Comparing antibody Fv variants against At4g17700

The target is the uncharacterized Arabidopsis thaliana protein At4g17700: MEEYEFLVRVREAGGFDIEHLMDTKPSSCVIGCREFDNNDDYNAHIVLFARMGIHKYNMIQGTNLQLSCVEKYNYRSPRVYSAFYITLIAKDPDACNSLVTFQTRVVEEGFNMTKLSCNIARPKPGPQENAALPRHSVDLEPVDVFYKGSLPEWPPEDAFNDNI

The starting Fv, with its heavy chain (HC) and light chain (LC) each numbered sequentially: VH: EVQLVESGGGVVQPGRSLRLSCSASGFRFSEWAMSWVRQAPGKGLEWVAYIQYEGSNKAYADSVKGRFTISRDNSKNTLFLQMDSLRPEDTGVYFCARERDYEWFDYWGQGTPVTVSS VL: DIQMTQSPSSLSASVGDRVTITCRASQGIYYYLTWYQQTPGKAPKLLIYDQSNLETGVPSRFSGSGSGTDYTFTISSLQPEDIATYYCQQYYNIPYTFGQGTKLQIT

Backbone model:
Amino acid sequence: MEEYEFLVRVREAGGFDIEHLMDTKPSSCVIGCREFDNNDDYNAHIVLFARMGIHKYNMIQGTNLQLSCVEKYNYRSPRVYSAFYITLIAKDPDACNSLVTFQTRVVEEGFNMTKLSCNIARPKPGPQENAALPRHSVDLEPVDVFYKGSLPEWPPEDAFNDNI
Amino acid sequence: EVQLVESGGGVVQPGRSLRLSCSASGFRFSEWAMSWVRQAPGKGLEWVAYIQYEGSNKAYADSVKGRFTISRDNSKNTLFLQMDSLRPEDTGVYFCARERDYEWFDYWGQGTPVTVSS
Amino acid sequence: DIQMTQSPSSLSASVGDRVTITCRASQGIYYYLTWYQQTPGKAPKLLIYDQSNLETGVPSRFSGSGSGTDYTFTISSLQPEDIATYYCQQYYNIPYTFGQGTKLQIT
Repeated sequence: MEEYEFLVRVREAGGFDIEHLMDTKPSSCVIGCREFDNNDDYNAHIVLFARMGIHKYNMIQGTNLQLSCVEKYNYRSPRVYSAFYITLIAKDPDACNSLVTFQTRVVEEGFNMTKLSCNIARPKPGPQENAALPRHSVDLEPVDVFYKGSLPEWPPEDAFNDNI
Repeated sequence: EVQLVESGGGVVQPGRSLRLSCSASGFRFSEWAMSWVRQAPGKGLEWVAYIQYEGSNKAYADSVKGRFTISRDNSKNTLFLQMDSLRPEDTGVYFCARERDYEWFDYWGQGTPVTVSS
Repeated sequence: DIQMTQSPSSLSASVGDRVTITCRASQGIYYYLTWYQQTPGKAPKLLIYDQSNLETGVPSRFSGSGSGTDYTFTISSLQPEDIATYYCQQYYNIPYTFGQGTKLQIT
């Protein structure tokens, strides 16, 4: 299967639940699937991106979801950017502390996190819904321009240096 | 700053060949996928060909497949389009553009004109 | 191949007007859509990618929206420097295809 044909199938699936496609992935394809592991050197980046997605959703929707844990992430890292499709569990205090499976897509452009954007932030759609995304989750502005309050606390700088 | 400069266009008769070049500077050329896009006089844009970072993954529009060859020389920061068996419908301005590997074109050159006529 | 149909093919508007251009794909493209601006005699310039994300340095009066097959490009308050031809492009699948373009003029 050619790389572009595989990419189309990933795009049709919405980018988050793609494990069933990975046995057909071309060797040239720069897509990976990872279960979240606290020993992974990239863990600080993934947690930061998860918090960005939850924060953006809370700001837009007027909610107070809280990160409980990251379950998995998929990434595509063509050399000049990286896109992360993160599946996480959030807690909703306003719904009796119920747990919500949540999806966020964060794009990192350039070196040293010079530009970050979050263009998907949503509760995971139910099985009956089209897994192709809710359209209103796209972000046109950098996080610091969009966010008017205090930004989430950044991980220590050495967390990013481990991923050179 | 990013610069893409096309050259090698001209006026040729049908059935002849041209080789276009695109000289890149101001960015790490070997990290970007590249495309050629053309625009016929007074018409819209048409994608022509794509080449990935290392040069082995290529794609072509059906209208040029078998006649055009895209290539790159990363040591010289240069993109090429070899155009063989040229037809009058290949007439237009040819732009080179950089892309984020099957995504959008974020920077375009100024273009080089190609005219194929008797 | 995915056909992209823009509407209108041309339009005139006054400075300060809200301008809307639509782009219809022959199949769903899941917001894999870009908008370009091309001023006369120049190369196209990226304005909006991924359906609604503004490229760095693009004024906030430009916006994009849409889903499925139907996409919209909007200029909230037209400025004199916005005279150009505007193109949509899908990048959902190869071949990449462009709309026919919309020529925007100021009266």

All structures and effects on binding described here are computed, not measured.

1. Q: What does LC p.Tyr31Val, in CDR-L1, do to the starting design? A: It is predicted to diminish binding sharply. The tyrosine lies against target Leu133 and Arg135, whereas the valine variant cannot be placed reliably on the target. A short, branched side chain may be unable to engage this loop. The starting design remains the parent sequence.

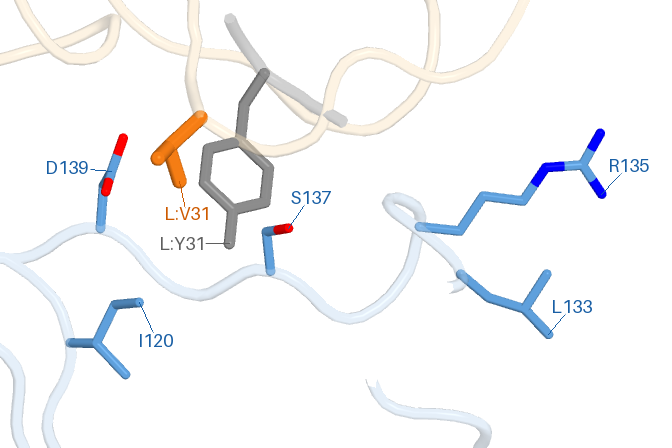
LC p.Tyr31Val with target Leu133 and Arg135, showing the old side chain in gray, the new one in orange and target residues in blue. Throughout, dashed lines are the polar contacts of just the one model drawn; the text follows the consensus of the predictions, so the two can differ.

2. Q: How does LC p.Tyr92Glu, in CDR-L3, fare? A: Predicted binding is greatly diminished, and the mutation is dropped. LC Tyr92 rests on target Val8 and Arg11 and hydrogen-bonds to Arg11 through its backbone. The variant has no dependable structure, but losing the ring's contact with this helix may be more than the present parent sequence can absorb.

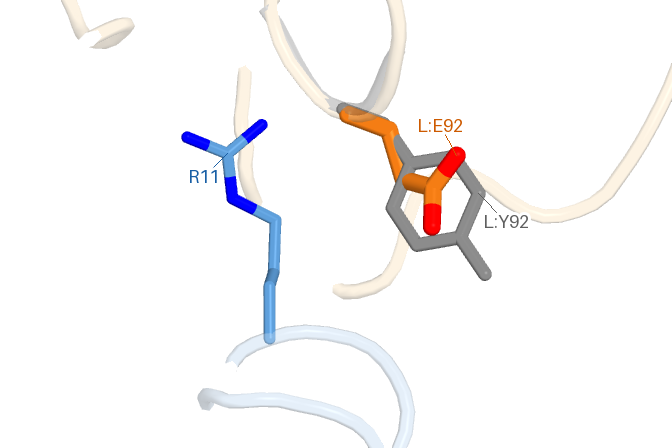
LC p.Tyr92Glu with target Arg11, the parent overlaid on the variant's pose.

3. Q: What about LC p.Tyr31Glu, back in CDR-L1? A: This mutation is predicted to boost binding. Glutamate gives up the contact with target Leu133 but lies along Pro134 and Arg135, hydrogen-bonding to the backbone of Arg135 and His136 and to the His136 side chain. Unlike valine, it offers both reach and hydrogen-bond acceptors, which probably suit the loop's exposed backbone. This design becomes the parent sequence.

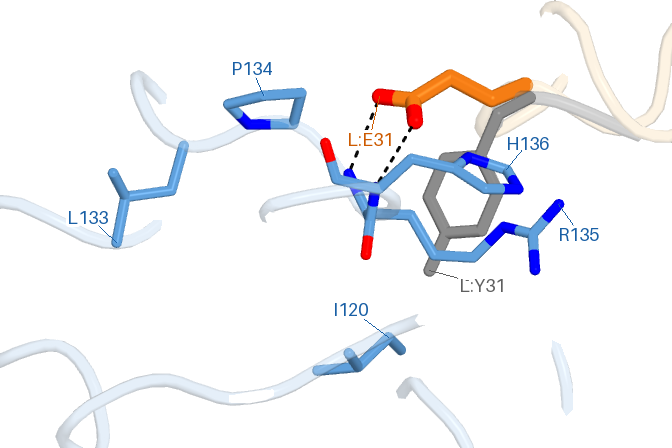
LC p.Tyr31Glu with target Leu133, Pro134, Arg135 and His136.

4. Q: What follows from HC p.Gln52Lys + LC p.Tyr32Gln, in CDR-H2 and CDR-L1? A: The pair is predicted to diminish binding severely and is not kept. In the parent sequence, HC Gln52 hydrogen-bonds to target Glu3, and LC Tyr32 lies against target Arg11 and Arg135. Removing a ring that touches two arginines could be costly, but with two mutations and no trustworthy pose, the cause stays open.

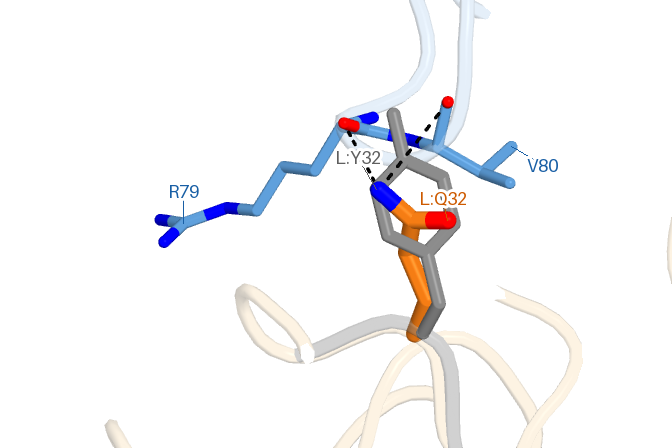
LC p.Tyr32Gln with target Arg79 and Val80, the parent overlaid on the variant's pose.

5. Q: How does HC p.Tyr53Gln, in CDR-H2, compare? A: It is predicted to diminish binding, so tyrosine stays. The ring packs against target Arg79, while glutamine only grazes Pro78. HC Glu31 gains a salt bridge to target Arg79, but other contacts disappear, including the hydrogen bond from HC Gln52 to target Glu3. A broad aromatic face seems the better partner for this arginine.

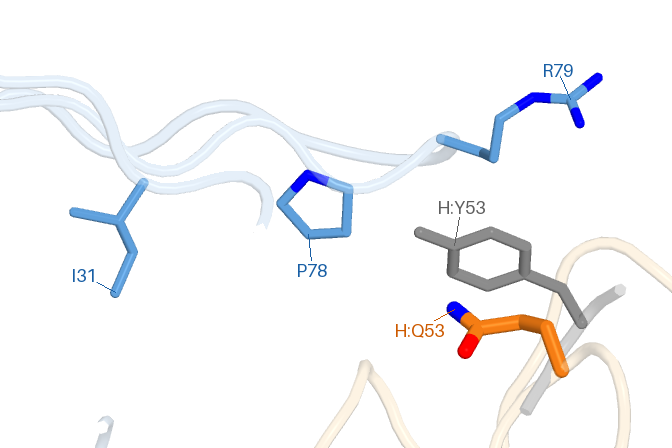
HC p.Tyr53Gln with target Pro78 and Arg79.

6. Q: What happens with HC p.Asn57Arg + HC p.Asp101Arg, in CDR-H2 and CDR-H3? A: Modelled binding is heavily diminished, and both are discarded. HC Asn57 hydrogen-bonds to target Glu3, while HC Asp101 forms a salt bridge with target Arg76 and touches Pro78. The variant's placement is uncertain. Reversing the charge opposite Arg76 plausibly causes repulsion, though neither mutation is tested alone.

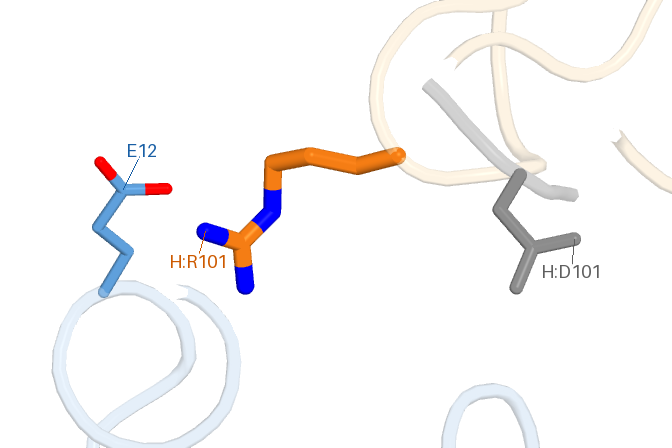
HC p.Asp101Arg with target Glu12, the parent overlaid on the variant's pose.

7. Q: And HC p.Gln52Lys + LC p.Ile94Leu, in CDR-H2 and CDR-L3? A: Together they are predicted to boost binding slightly. Lysine turns the hydrogen bond with target Glu3 into a salt bridge, and leucine keeps isoleucine's contact with target Tyr4. The charge pairing is a reasonable explanation, although the two effects are not separated. Since lysine is tolerated here, suspicion in design 4 shifts toward LC p.Tyr32Gln. Both HC Lys52 and LC Leu94 enter the parent sequence.

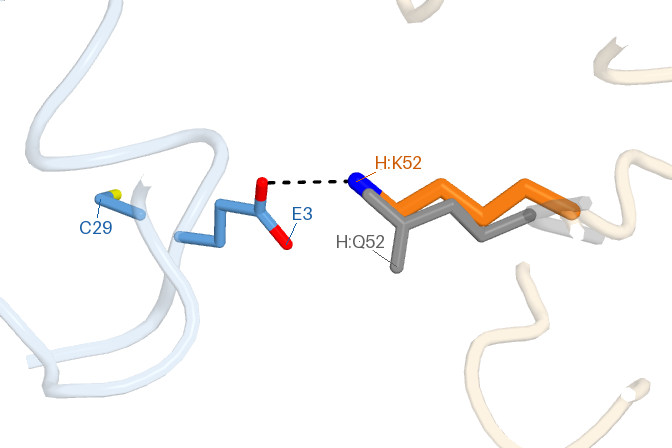
HC p.Gln52Lys with target Glu3 and Cys29.

8. Q: What is the effect of HC p.Glu31Ser + HC p.Tyr53Trp, in CDR-H1 and CDR-H2? A: This design is predicted to diminish binding greatly and is set aside. Both original residues lean on target Arg79, and no convincing complex emerges once they are replaced. Shrinking one while enlarging the other may spoil the fit around that arginine.

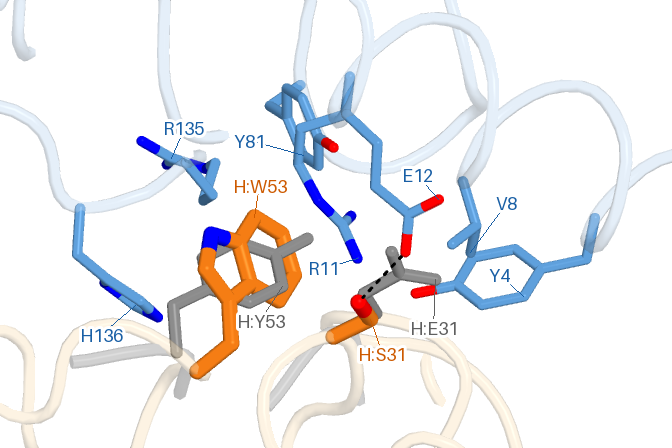
HC p.Glu31Ser + HC p.Tyr53Trp with target residues including Tyr4, Arg11 and Arg135, the parent overlaid on the variant's pose.

9. Q: Where does HC p.Glu31Gln + HC p.Lys52Val, in the same two loops, lead? A: To strongly diminished predicted binding, leaving the parent sequence unchanged. Valine cannot reproduce lysine's salt bridge to target Glu3, and glutamine removes a negative charge beside target Arg79. Either loss could matter, and the modelled complex is too uncertain to distinguish them.

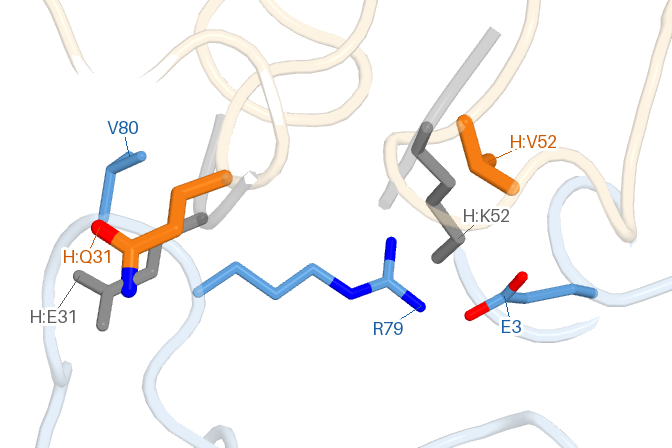
HC p.Glu31Gln + HC p.Lys52Val with target Glu3, Arg79 and Val80.

10. Q: What comes of HC p.Tyr102Glu + LC p.Asn93Asp, in CDR-H3 and CDR-L3? A: They are predicted to diminish binding by a wide margin, and neither is retained. HC Tyr102 nestles against target Glu3, Tyr4 and Leu7, and LC Asn93 touches target Val8. No reliable pose is found, but two added carboxylates would seem ill suited to a helix face that is partly hydrophobic and already carries acidic residues.

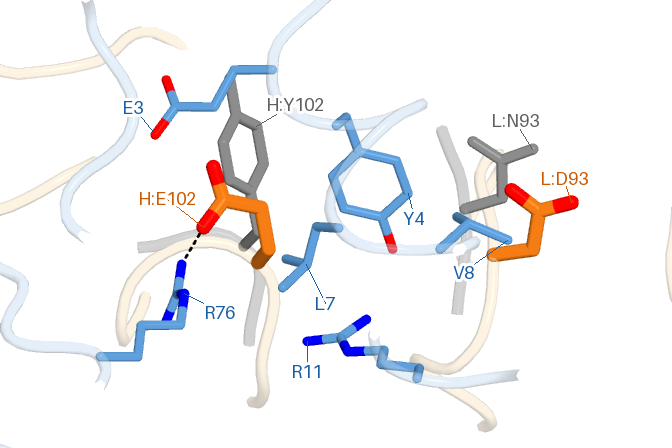
HC p.Tyr102Glu + LC p.Asn93Asp with target Glu3, Tyr4, Leu7 and Val8.

11. Q: How does HC p.Glu31Asp + HC p.Ala59Tyr, in CDR-H1 and CDR-H2, turn out? A: The combination is predicted to boost binding. Aspartate keeps both the negative charge and the contact with target Arg79. Where alanine has no consistent contact, tyrosine reaches target Glu2 and Tyr4 and hydrogen-bonds to Glu2 and the Glu3 backbone. Elsewhere, HC Glu54 loses its salt bridge to target Arg79, and HC Asn57 its hydrogen bond to target Glu3. The tyrosine's contacts may outweigh these losses, though aspartate could also contribute. This design is the new parent sequence.

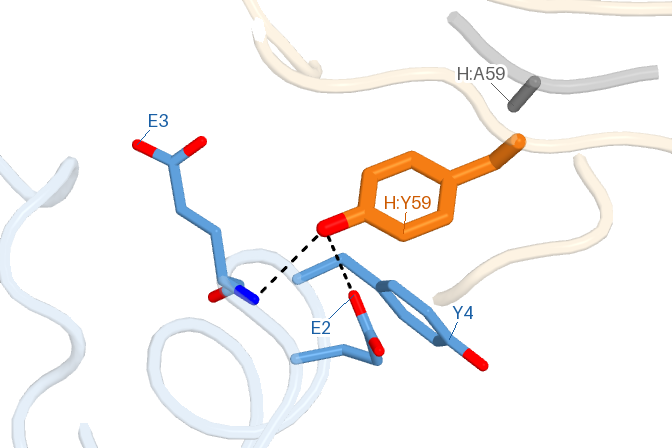
HC p.Ala59Tyr with target Glu2, Glu3 and Tyr4.

12. Q: What does HC p.Tyr53Trp + LC p.Tyr92Glu, in CDR-H2 and CDR-L3, do now? A: Predicted binding is about unchanged, and the parent sequence stands. Tryptophan covers target Pro78 as well as Arg79, and HC Arg28 gains contact with target Phe111. Glutamate loses tyrosine's contacts with target Val8 and Arg11 and sits near the like-charged Glu12. Gains may offset losses, or this parent sequence may be more forgiving than those in designs 2 and 8. A mutation's effect can depend on its surroundings.

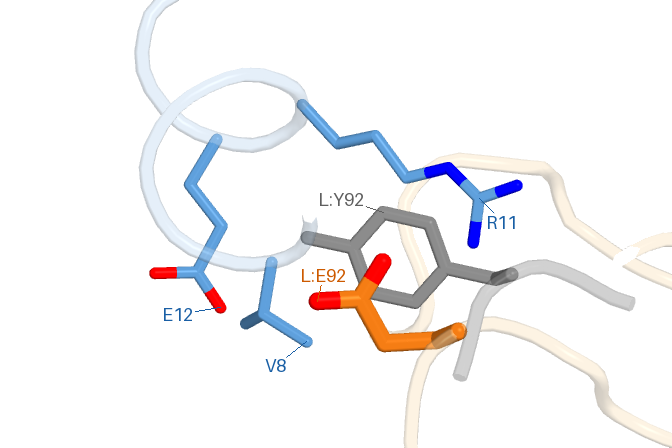
LC p.Tyr92Glu with target Val8, Arg11 and Glu12.

13. Q: What if CDR-H3 takes HC p.Tyr102His? A: Histidine is predicted to diminish binding and is not adopted. It preserves the hydrogen bonds to target Glu3 and Arg11 and the packing with Tyr4 and Leu7, but no longer packs against Glu3. HC Tyr59 also loses its contacts with target Glu2, although some new hydrogen bonds form. The smaller, more polar ring probably fills this site less well.

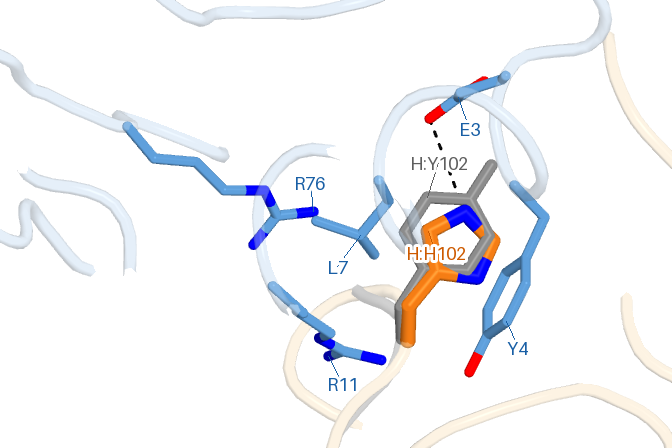
HC p.Tyr102His with target Glu3, Tyr4, Leu7 and Arg11.

14. Q: How about HC p.Trp32Phe + LC p.Asn53Tyr, in CDR-H1 and CDR-L2? A: Computed binding holds roughly steady, so neither is carried forward. Phenylalanine keeps the contact with target Val80 and adds Phe111. Tyrosine meets target His136, whereas asparagine only brushes Asp139. Meanwhile, LC Tyr30 and LC Glu31 lose packing with target Ala132 and Arg135, respectively, so contacts appear to be traded without net benefit.

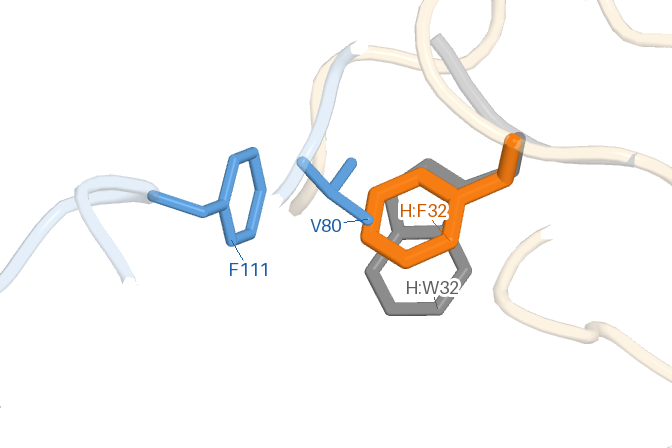
HC p.Trp32Phe with target Val80 and Phe111.

Design 11 is the best overall and is predicted to bind far better than the start. It carries HC p.Glu31Asp + HC p.Gln52Lys + HC p.Ala59Tyr + LC p.Tyr31Glu + LC p.Ile94Leu.

Its sequence is: VH: EVQLVESGGGVVQPGRSLRLSCSASGFRFSDWAMSWVRQAPGKGLEWVAYIKYEGSNKYYADSVKGRFTISRDNSKNTLFLQMDSLRPEDTGVYFCARERDYEWFDYWGQGTPVTVSS VL: DIQMTQSPSSLSASVGDRVTITCRASQGIYEYLTWYQQTPGKAPKLLIYDQSNLETGVPSRFSGSGSGTDYTFTISSLQPEDIATYYCQQYYNLPYTFGQGTKLQIT

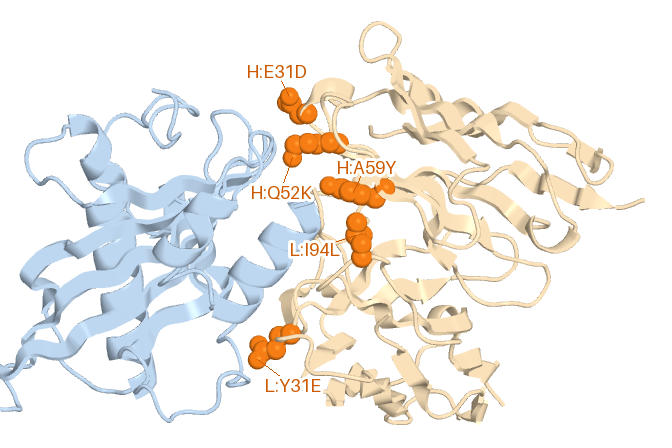
The whole final complex, with the target in pale blue, the binder in pale orange and side chains that differ from the start as orange spheres.

Along the target's N-terminal helix, the predictions favor aromatic and hydrophobic cover with a matching charge. HC Tyr59, HC Tyr102, LC Tyr92 and LC Leu94 together cover target Tyr4, Leu7 and Val8, while HC Lys52 pairs with target Glu3 and LC Tyr32 lies against target Arg11.

Around target Arg76 to Tyr81, they favor acidic residues at HC 31 and HC 101 and aromatic rings at HC 32 and HC 53, with HC Arg100 pairing with target Glu109. At target Pro134 to His136, they favor a hydrogen-bond acceptor with reach, such as LC Glu31, alongside the salt bridge from LC Asp50 to target Arg135.

The predictions argue against valine at LC 31, glutamine at HC 53 and histidine at HC 102, and glutamate at LC 92 is tolerated in only one of two settings. Paired mutations suggest, less firmly, that a binder should also avoid losing the ring at LC 32, placing positive charge opposite target Arg76, or adding acids against the helix's hydrophobic face.